Q: The target is a STAS/SEC14 domain-containing protein from Cytophagales.

Target sequence: MKYSSANIDIDSGYYQGDPSLYFRFKGKFTEETSRLSSRAWHEEMDNNPLKQYVFIWDCEDMTGFEISARKLWYEYMSLHKHQIDRVVVISGSILIRNAARVMLEFFGLHSTVVKSREKFAEIKEMEGV

Starting minibinder: MTEQEKKLEKLLKAYGQAFEDLRRRDWKKLAVTMDNWFEAAADFFDTATKADDDEADRKIAKL

Backbone model:
């Protein structure tokens, strides 16, 4: 699948041999962005109910978010939690990385946090060797 | 104290409370303190500059 908008891009692919959804957040993550983009990845996962996904949240260009956007995102994640194997979070912000860890641990999902896209690329390539 | 500095102080306080509840595995309290933290974070980031982000990271690194 592929979804593209002003504030988020979503691309299906592979991470370390596993199916993945790569979420590129750009600017402010609004309720509207959350609602519209969630339809796209929700449909992908509904159409492939036995498929397990690695979520990659690329937050390097994220500048803010609305509370209602986060709550909507959680609702969709709860519907598909059984299809989310693990979450990789990319952010240069200690605040965002730590918030993601607390949230994902509370939600019961395994997480890895990485401080940059450059570091993420290094980790991805090491597994490919 | 500027408005952005007040937002940062509120955010850091909420951060400490949420992490303490996580450390103690107090899931009922964490549900509340995590929501408080995200509200403070949304408020902080809504008006934060790059410099404000860097200052927040510096203060968290000291905790």
């Amino acid at each position: 699948m592929k979804y593209s908008s002003a504030n988020i891009d979503i691309d299906s692919g592979y991470y370390q041999g596993d199916p993945s959804l790569y979420f590129r957040f750009k600017g402010k993550f609004t309720e509207e962005t959350s609602r519209l983009s969630s339809r796209a990845w929700h449909e992908e996962m509904d159409n492939n109910p036995l498929k397990q996904y690695v979520f990659i949240w690329d937050c390097e260009d994220m500048t803010g978010f609305e509370i209602s956007a986060r709550k909507l995102w959680y609702e969709y994640m709860s519907l598909h939690k059984h299809q989310i194997d693990r979450v990789v979070v990319i952010s240069g912000s200690i605040l965002i990385r730590n918030a993601a860890r607390v949230m994902l641990e509370f939600f019961g999902l395994h997480s890895t946090v990485v401080k940059s896209r450059e570091k993420f690329a290094e980790i991805k390539e090491m597994e490919g060797v | 104290m500027t408005e952005q500095e007040k937002k940062l102080e509120k955010l850091l306080k909420a951060y400490g409370q949420a992490f303490e509840d996580l450390r103690r595995r107090d899931w009922k309290k964490l549900a509340v303190t995590m929501d408080n933290w995200f509200e403070a974070a949304a408020d902080f980031f809504d008006t934060a500059t790059k410099a404000d982000d860097d200052e927040a990271d510096r203060k968290i690194a000291k905790l």

A: All structures and binding effects here are predictions, and experiments might show something different.

Q: The first round mutates binder Asp57 to Trp. In helix 3, the aspartate lies against target Ser93 and Ile94 and hydrogen bonds to the Ile94 backbone. What happens?

A: The mutation is expected to reduce affinity, and the binder can no longer be placed reliably on the target. A bulky indole probably cannot replace a small hydrogen bond acceptor beside the target's backbone. Asp57 stays.

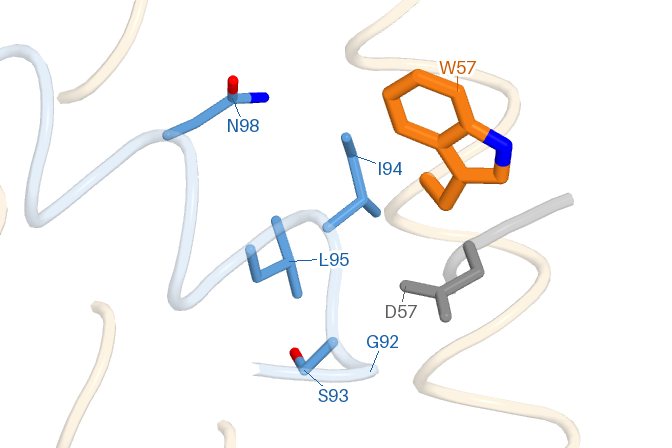
Asp57 to Trp near target Ser93, Ile94 and Leu95, with the old side chain gray, the new one orange and target residues blue. The close-ups each come from a single predicted structure, whose polar contacts are dashed; the text counts only contacts that most of the models share.

Q: What about binder Leu22 to Ala? This helix 1 leucine touches target Val102 and Glu105.

A: Predicted affinity is about the same, so Leu22 remains. Alanine keeps Val102 but not Glu105, and binder Leu30 meets Val102 as Met34 leaves it. That rearrangement may make up for the shorter side chain.

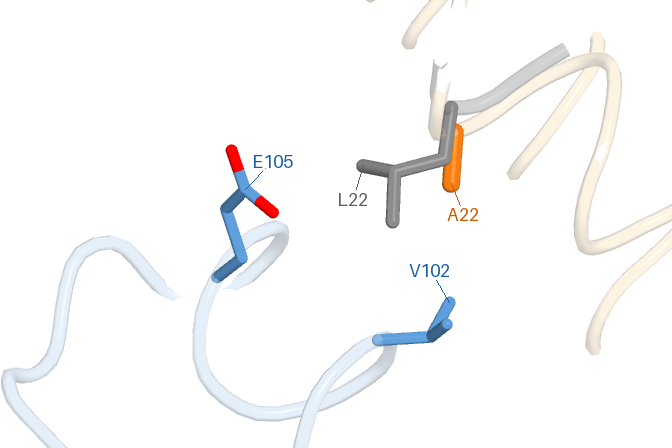
Leu22 to Ala beside target Val102 and Glu105.

Q: Binder Phe44, in helix 2, has no steady contact with the target. How does Phe44 to Ile fare?

A: It is expected to reduce affinity and is dropped. No dependable bound arrangement emerges, and the contacts do not explain why. The ring may support the binder's own fold.

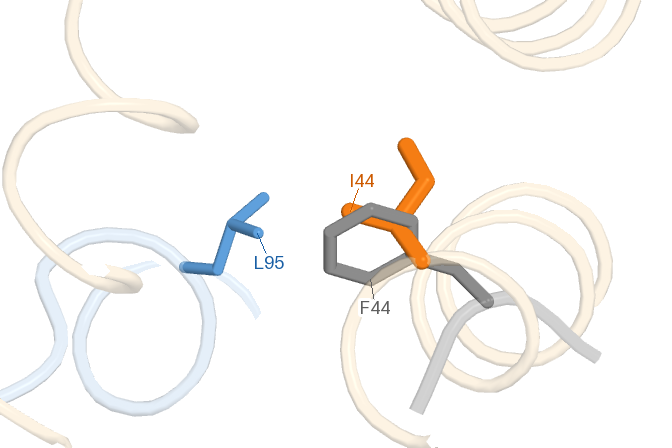
Phe44 to Ile, overlaid on the earlier design's pose, near target Leu95.

Q: And binder Leu30 to Tyr, where the helix 2 leucine rests against target Phe106?

A: This is expected to reduce affinity, so leucine is retained. The binder's position becomes uncertain; perhaps a larger ring with a polar hydroxyl fits this hydrophobic spot poorly.

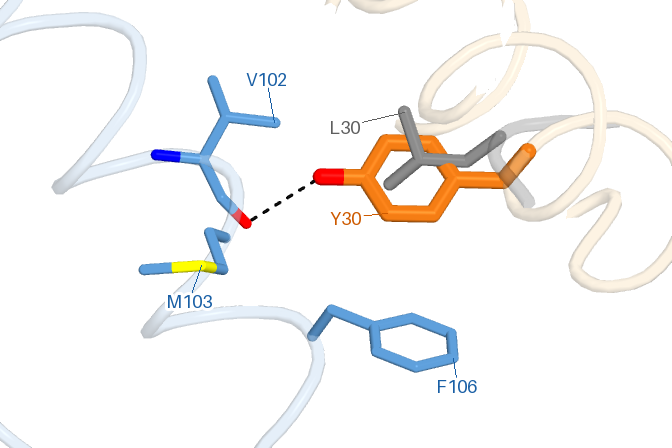
Leu30 to Tyr near target Val102, Met103 and Phe106.

Q: Further along helix 2, binder Phe45 touches target Leu95. What does Phe45 to Met do?

A: It is expected to enhance affinity greatly, and this becomes the best design so far. Methionine keeps Leu95 and adds target Thr63, Gly64, Phe65 and Ile96. Its flexible chain probably settles between the target's loop and helix where a rigid ring cannot. The gain comes even though binder Phe38 loses target Arg70 and binder Ala42 loses target Ile67.

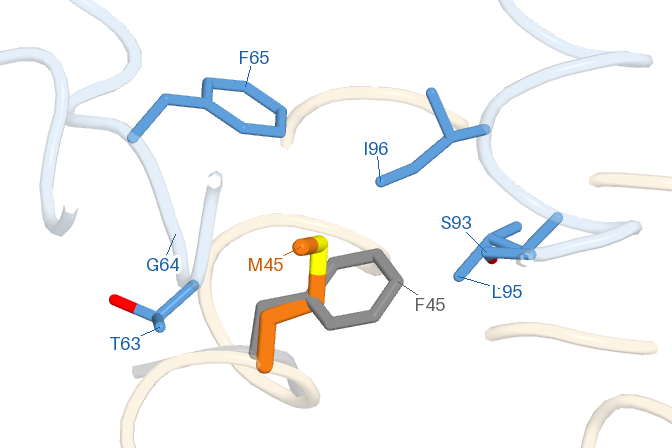
Phe45 to Met among target Thr63, Gly64, Phe65, Leu95 and Ile96.

Q: With binder Met45 spanning that loop and helix, what follows from Met45 to Leu?

A: Leucine is expected to reduce affinity, so Met45 is kept. It still meets target Gly64, Phe65 and Leu95 but misses Thr63 and Ile96. Hydrophobicity alone seems insufficient without methionine's unbranched reach.

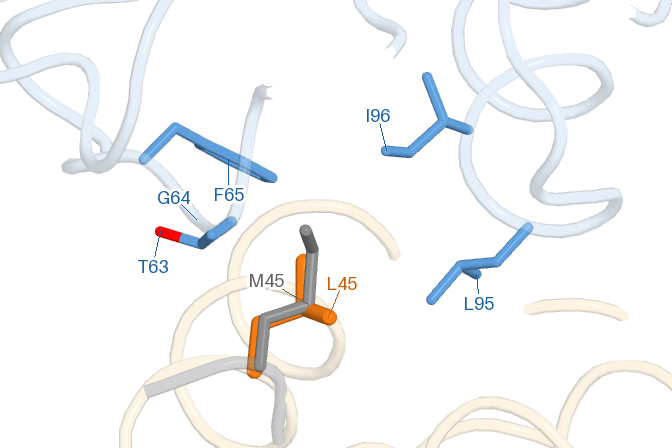
Met45 to Leu among target Thr63, Gly64, Phe65, Leu95 and Ile96.

Q: Binder Asp46, in helix 2, forms a salt bridge with target Lys28. What about Asp46 to Glu?

A: The longer acid is expected to reduce affinity and is not adopted. The salt bridge survives, while binder Ala41 loses target Phe65 and binder Phe19 gains target Val102. Accommodating the extra length may nudge the helix, though the contacts give no clear cause.

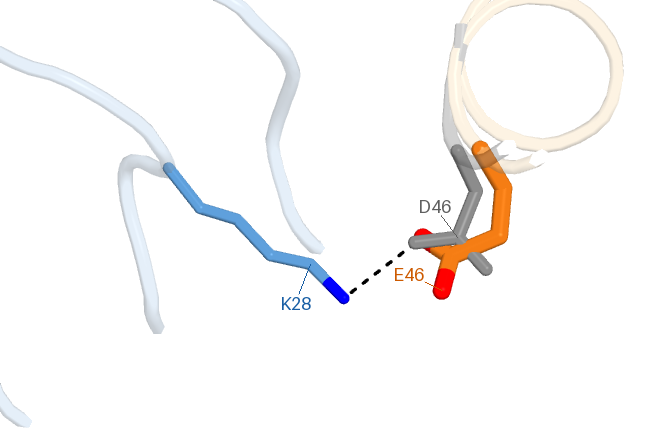
Asp46 to Glu beside target Lys28.

Q: The next round combines Ala31 to Trp, Asp35 to Tyr and Met45 to Tyr in binder helix 2. Ala31 touches target Phe106, Asp35 pairs with target Arg70, and Met45 lies between the target's Phe65 loop and Leu95 helix. What is the result?

A: Together they are expected to reduce affinity sharply, and all are discarded. There is no trustworthy placement of the binder. Added bulk and removal of the acid facing Arg70 are plausible causes, but no single mutation can be blamed.

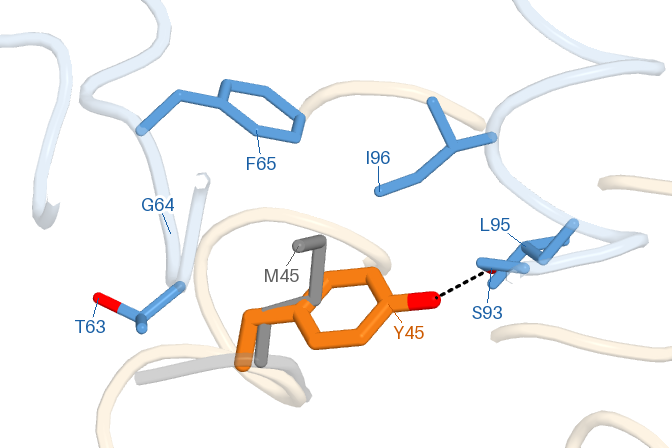
Met45 to Tyr near target Thr63, Phe65, Leu95 and Ile96.

Q: How about binder Phe38 to Met? In the best design so far, this helix 2 ring contacts target Phe65, Ala99 and Met103.

A: Affinity is expected to hold about level, and Phe38 stays. Methionine retains only Phe65, which suggests that the ring's other contacts are dispensable here.

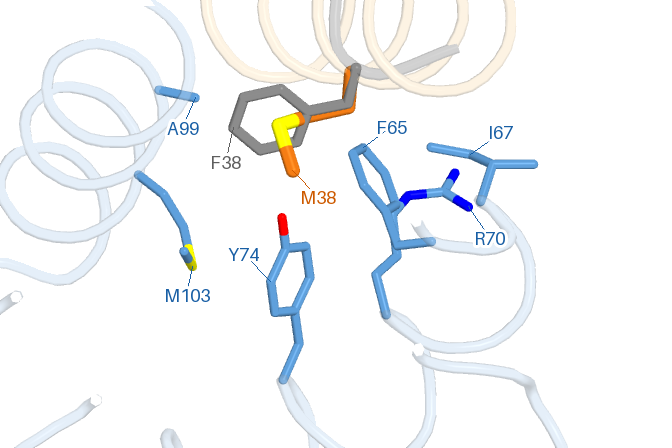
Phe38 to Met near target Phe65, Arg70, Ala99 and Met103.

Q: One helical turn on, binder Ala42 sits against target Phe65. What comes of Ala42 to Asp?

A: That mutation is expected to reduce affinity greatly, so alanine remains. Aspartate still touches Phe65 and hydrogen bonds to its backbone, but binder Ala41 and Met45 both lose Phe65, and Met45 also loses target Gly64. A larger, charged group probably disturbs the close packing at a cost the new bond cannot repay.

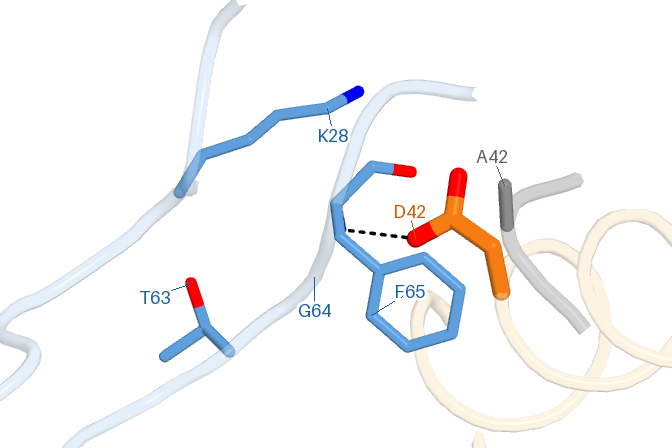
Ala42 to Asp near target Lys28, Thr63, Gly64 and Phe65.

Q: Binder Trp37, also in helix 2, covers target Leu95, Asn98, Ala99 and Val102. What does Trp37 to Phe bring?

A: It is expected to enhance affinity substantially, and Phe37 joins Met45 in the best design so far. Phenylalanine keeps the hydrophobic partners and gives up Asn98. Binder Phe19 now reaches target Asn98 and Val102, and binder Leu30 reaches Val102 too. The smaller ring may let its neighbors settle closer to the target helix.

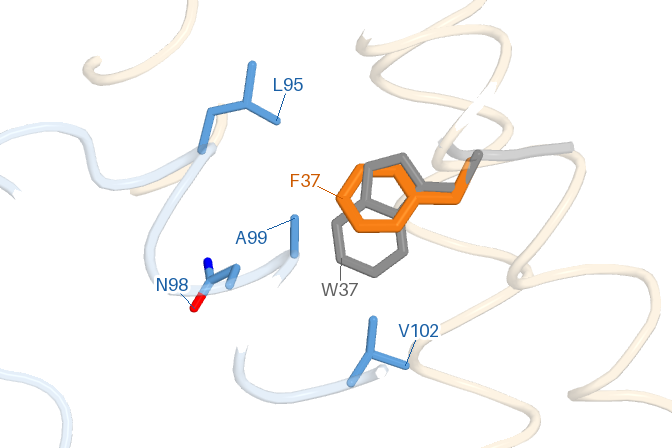
Trp37 to Phe beside target Leu95, Asn98, Ala99 and Val102.

Q: Then what about binder Phe19 to Leu, in helix 1, given those contacts with Asn98 and Val102?

A: Little change in affinity is predicted, and the mutation is set aside. Leucine only grazes target Val102, and binder Leu30 and Phe37 lose touch with that residue. These contacts therefore seem unlikely to be the main source of the previous gain.

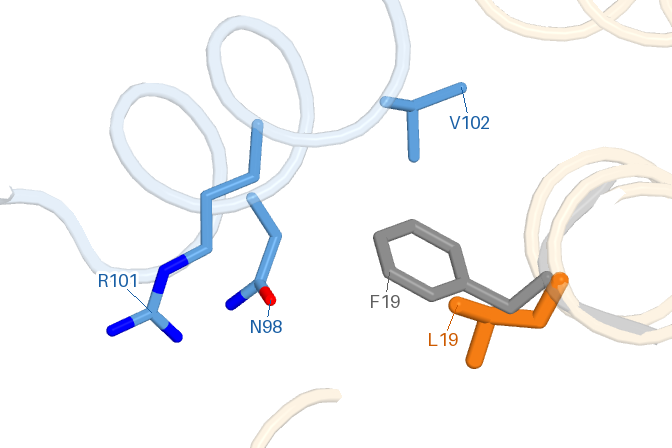
Phe19 to Leu near target Asn98, Arg101 and Val102.

Q: Binder Glu39, in helix 2, just brushes target Ile67. Does Glu39 to Val matter?

A: Expected affinity is essentially unchanged, so Glu39 stays. Valine makes fuller contact with Ile67, a reasonable hydrophobic match, but this spot may be too peripheral to count for much.

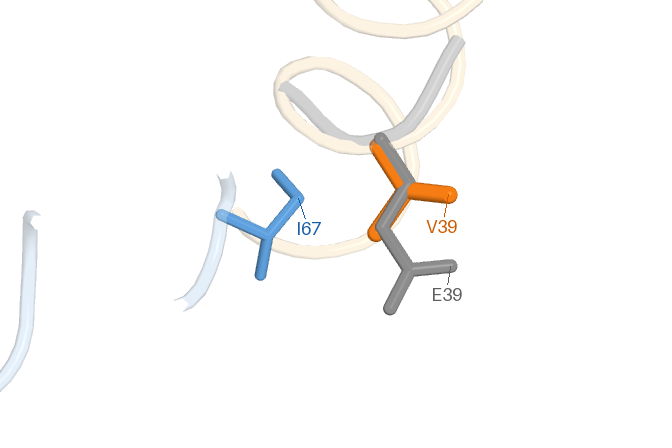
Glu39 to Val beside target Ile67.

Q: Binder Asp57 now touches target Ser93 and Ile94 and hydrogen bonds to the backbone of Ile94 and Leu95. What about Asp57 to Asn?

A: The two are expected to bind about equally well, and aspartate is retained. Asparagine preserves the backbone bonds and adds a hydrogen bond to Ser93. Taken with the tryptophan result, this suggests that compact size and hydrogen bonding matter more than charge.

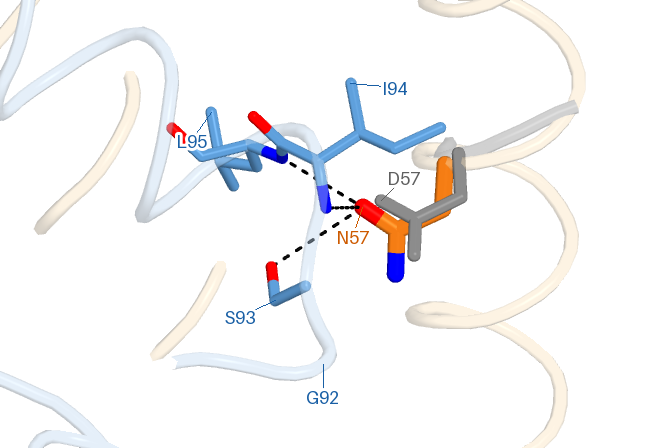
Asp57 to Asn near target Gly92, Ser93, Ile94 and Leu95.

Q: In the loop after helix 1, binder Arg25 makes a salt bridge with target Glu105. How does Arg25 to Lys do?

A: It is expected to leave affinity much as it is, and is not carried forward. Lysine keeps the charge but finds no lasting partner on the target, so the bridge may contribute little.

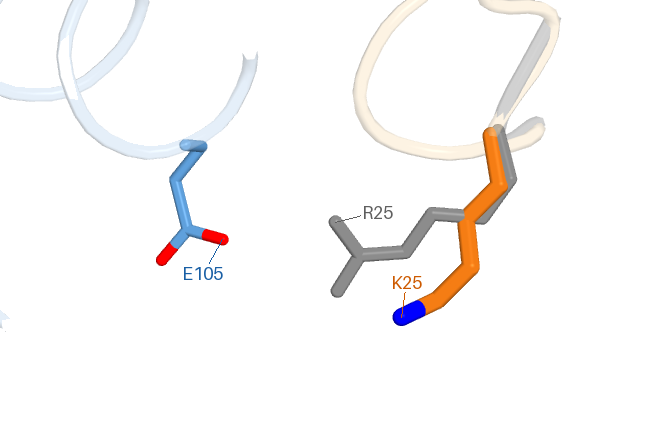
Arg25 to Lys near target Glu105.

Q: And binder Arg25 to Met, which removes the charge facing Glu105?

A: Again, predicted affinity hardly moves, and Arg25 remains. Methionine makes no stable target contact either. Salt bridges exposed to water often yield little net benefit, which could be the case here.

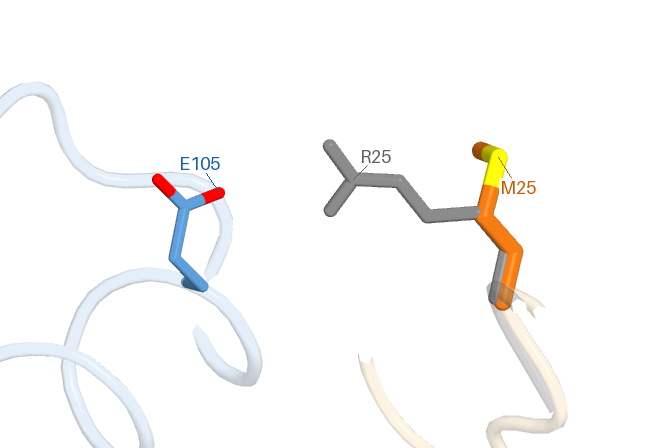
Arg25 to Met near target Glu105.

Q: Another round combines Tyr15 to Ala, Phe19 to Leu and Glu20 to Lys in binder helix 1. Tyr15 touches and hydrogen bonds to target Asn98, Phe19 meets Asn98 and Val102, and Glu20 has no regular target partner. What happens?

A: The combination is expected to enhance affinity, and all three mutations enter the best design so far. Neither Ala15 nor Lys20 holds a target contact, Leu19 only skims Asn98 and Val102, and binder Leu30 loses Val102, so the contacts do not explain the gain. Smaller side chains may ease the fit, or the helix may be more stable. Phe19 to Leu was neutral alone, but each mutation's share in this combination is unknown.

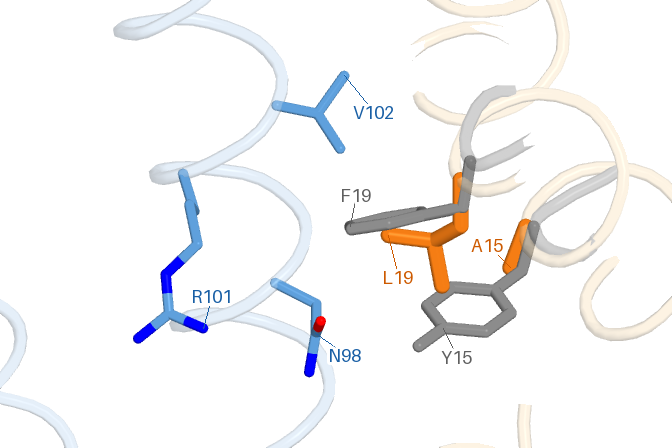
Phe19 to Leu and Tyr15 to Ala near target Asn98, Arg101 and Val102.

Q: What about binder Met45 to Val? The methionine still contacts target Thr63, Gly64, Phe65, Leu95 and Ile96.

A: Valine is expected to reduce affinity, so methionine stays. It loses Ile96 and makes only glancing contact with the others, while binder Phe38 loses target Phe65 and Arg70. As with leucine, a shorter, branched side chain seems unable to fill the space.

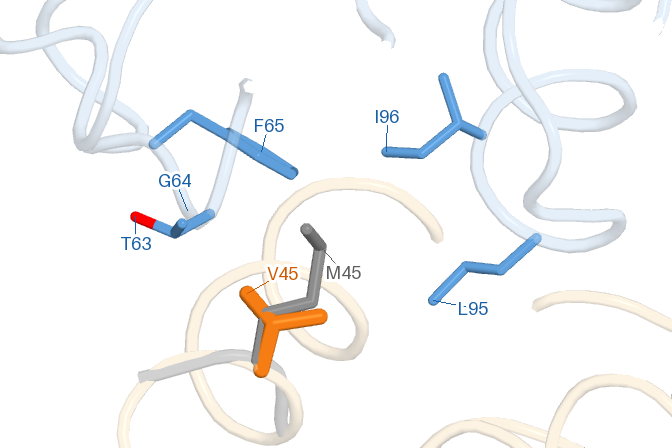
Met45 to Val among target Thr63, Gly64, Phe65, Leu95 and Ile96.

Q: Binder Leu11, in helix 1, leans on target Leu95. What is the effect of Leu11 to Met?

A: It is expected to reduce affinity markedly, and Leu11 is kept. The bound arrangement is too uncertain to read contacts from. Leucine may brace both Leu95 and the binder's own helices in a way that the more flexible methionine does not.

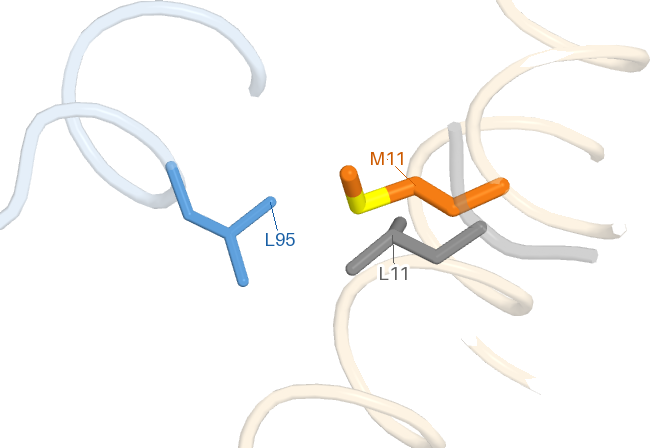
Leu11 to Met, overlaid on the earlier design's pose, near target Leu95.

Q: Which design comes out best overall?

A: It is the one carrying Tyr15 to Ala, Phe19 to Leu, Glu20 to Lys, Trp37 to Phe and Phe45 to Met. Together these are expected to enhance affinity greatly over the start, and the interface is predicted with confidence.

Its sequence is: MTEQEKKLEKLLKAAGQALKDLRRRDWKKLAVTMDNFFEAAADFMDTATKADDDEADRKIAKL

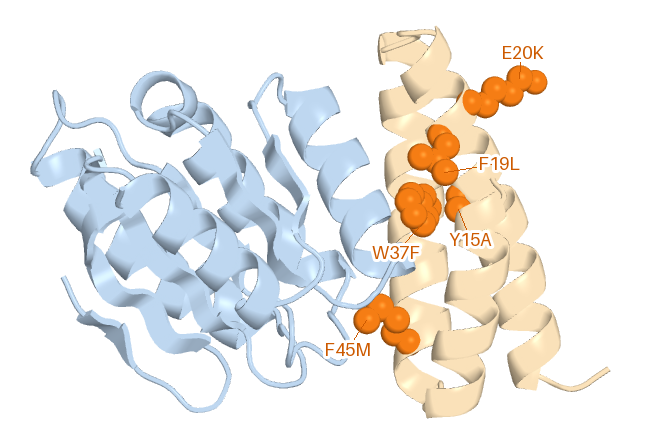
The whole final complex, with the target pale blue, the binder pale orange and side chains that differ from the start as orange spheres.

Q: What does this target want from a binder?

A: The predictions favor a hydrophobic face on binder helix 2, fitted against target Phe65 and the helix running from Ile94 to Phe106. The clearest preferences are at binder position 45, where long, unbranched methionine beats phenylalanine, leucine and valine, and at position 37, where phenylalanine beats tryptophan. Binder Trp27, Leu30, Ala31 and Met34 gather around target Phe106, while small Ala41 and Ala42 sit close to target Phe65.

On the flanks, the predictions favor binder Leu11 against target Leu95, aspartate over glutamate at position 46 opposite target Lys28, and aspartate or asparagine at 57 to bond with the target's backbone. Binder Ala15, Leu19 and Lys20 are favored as a set. Positions 22, 25, 38 and 39 tolerate the substitutions tried.

The predictions argue against aspartate at binder position 42, bulky aromatics at 30 or 57, methionine at 11, and isoleucine at 44, even though Phe44 has no steady hold on the target. Overall, they favor a close hydrophobic fit over added bulk or a new polar bond that disturbs it.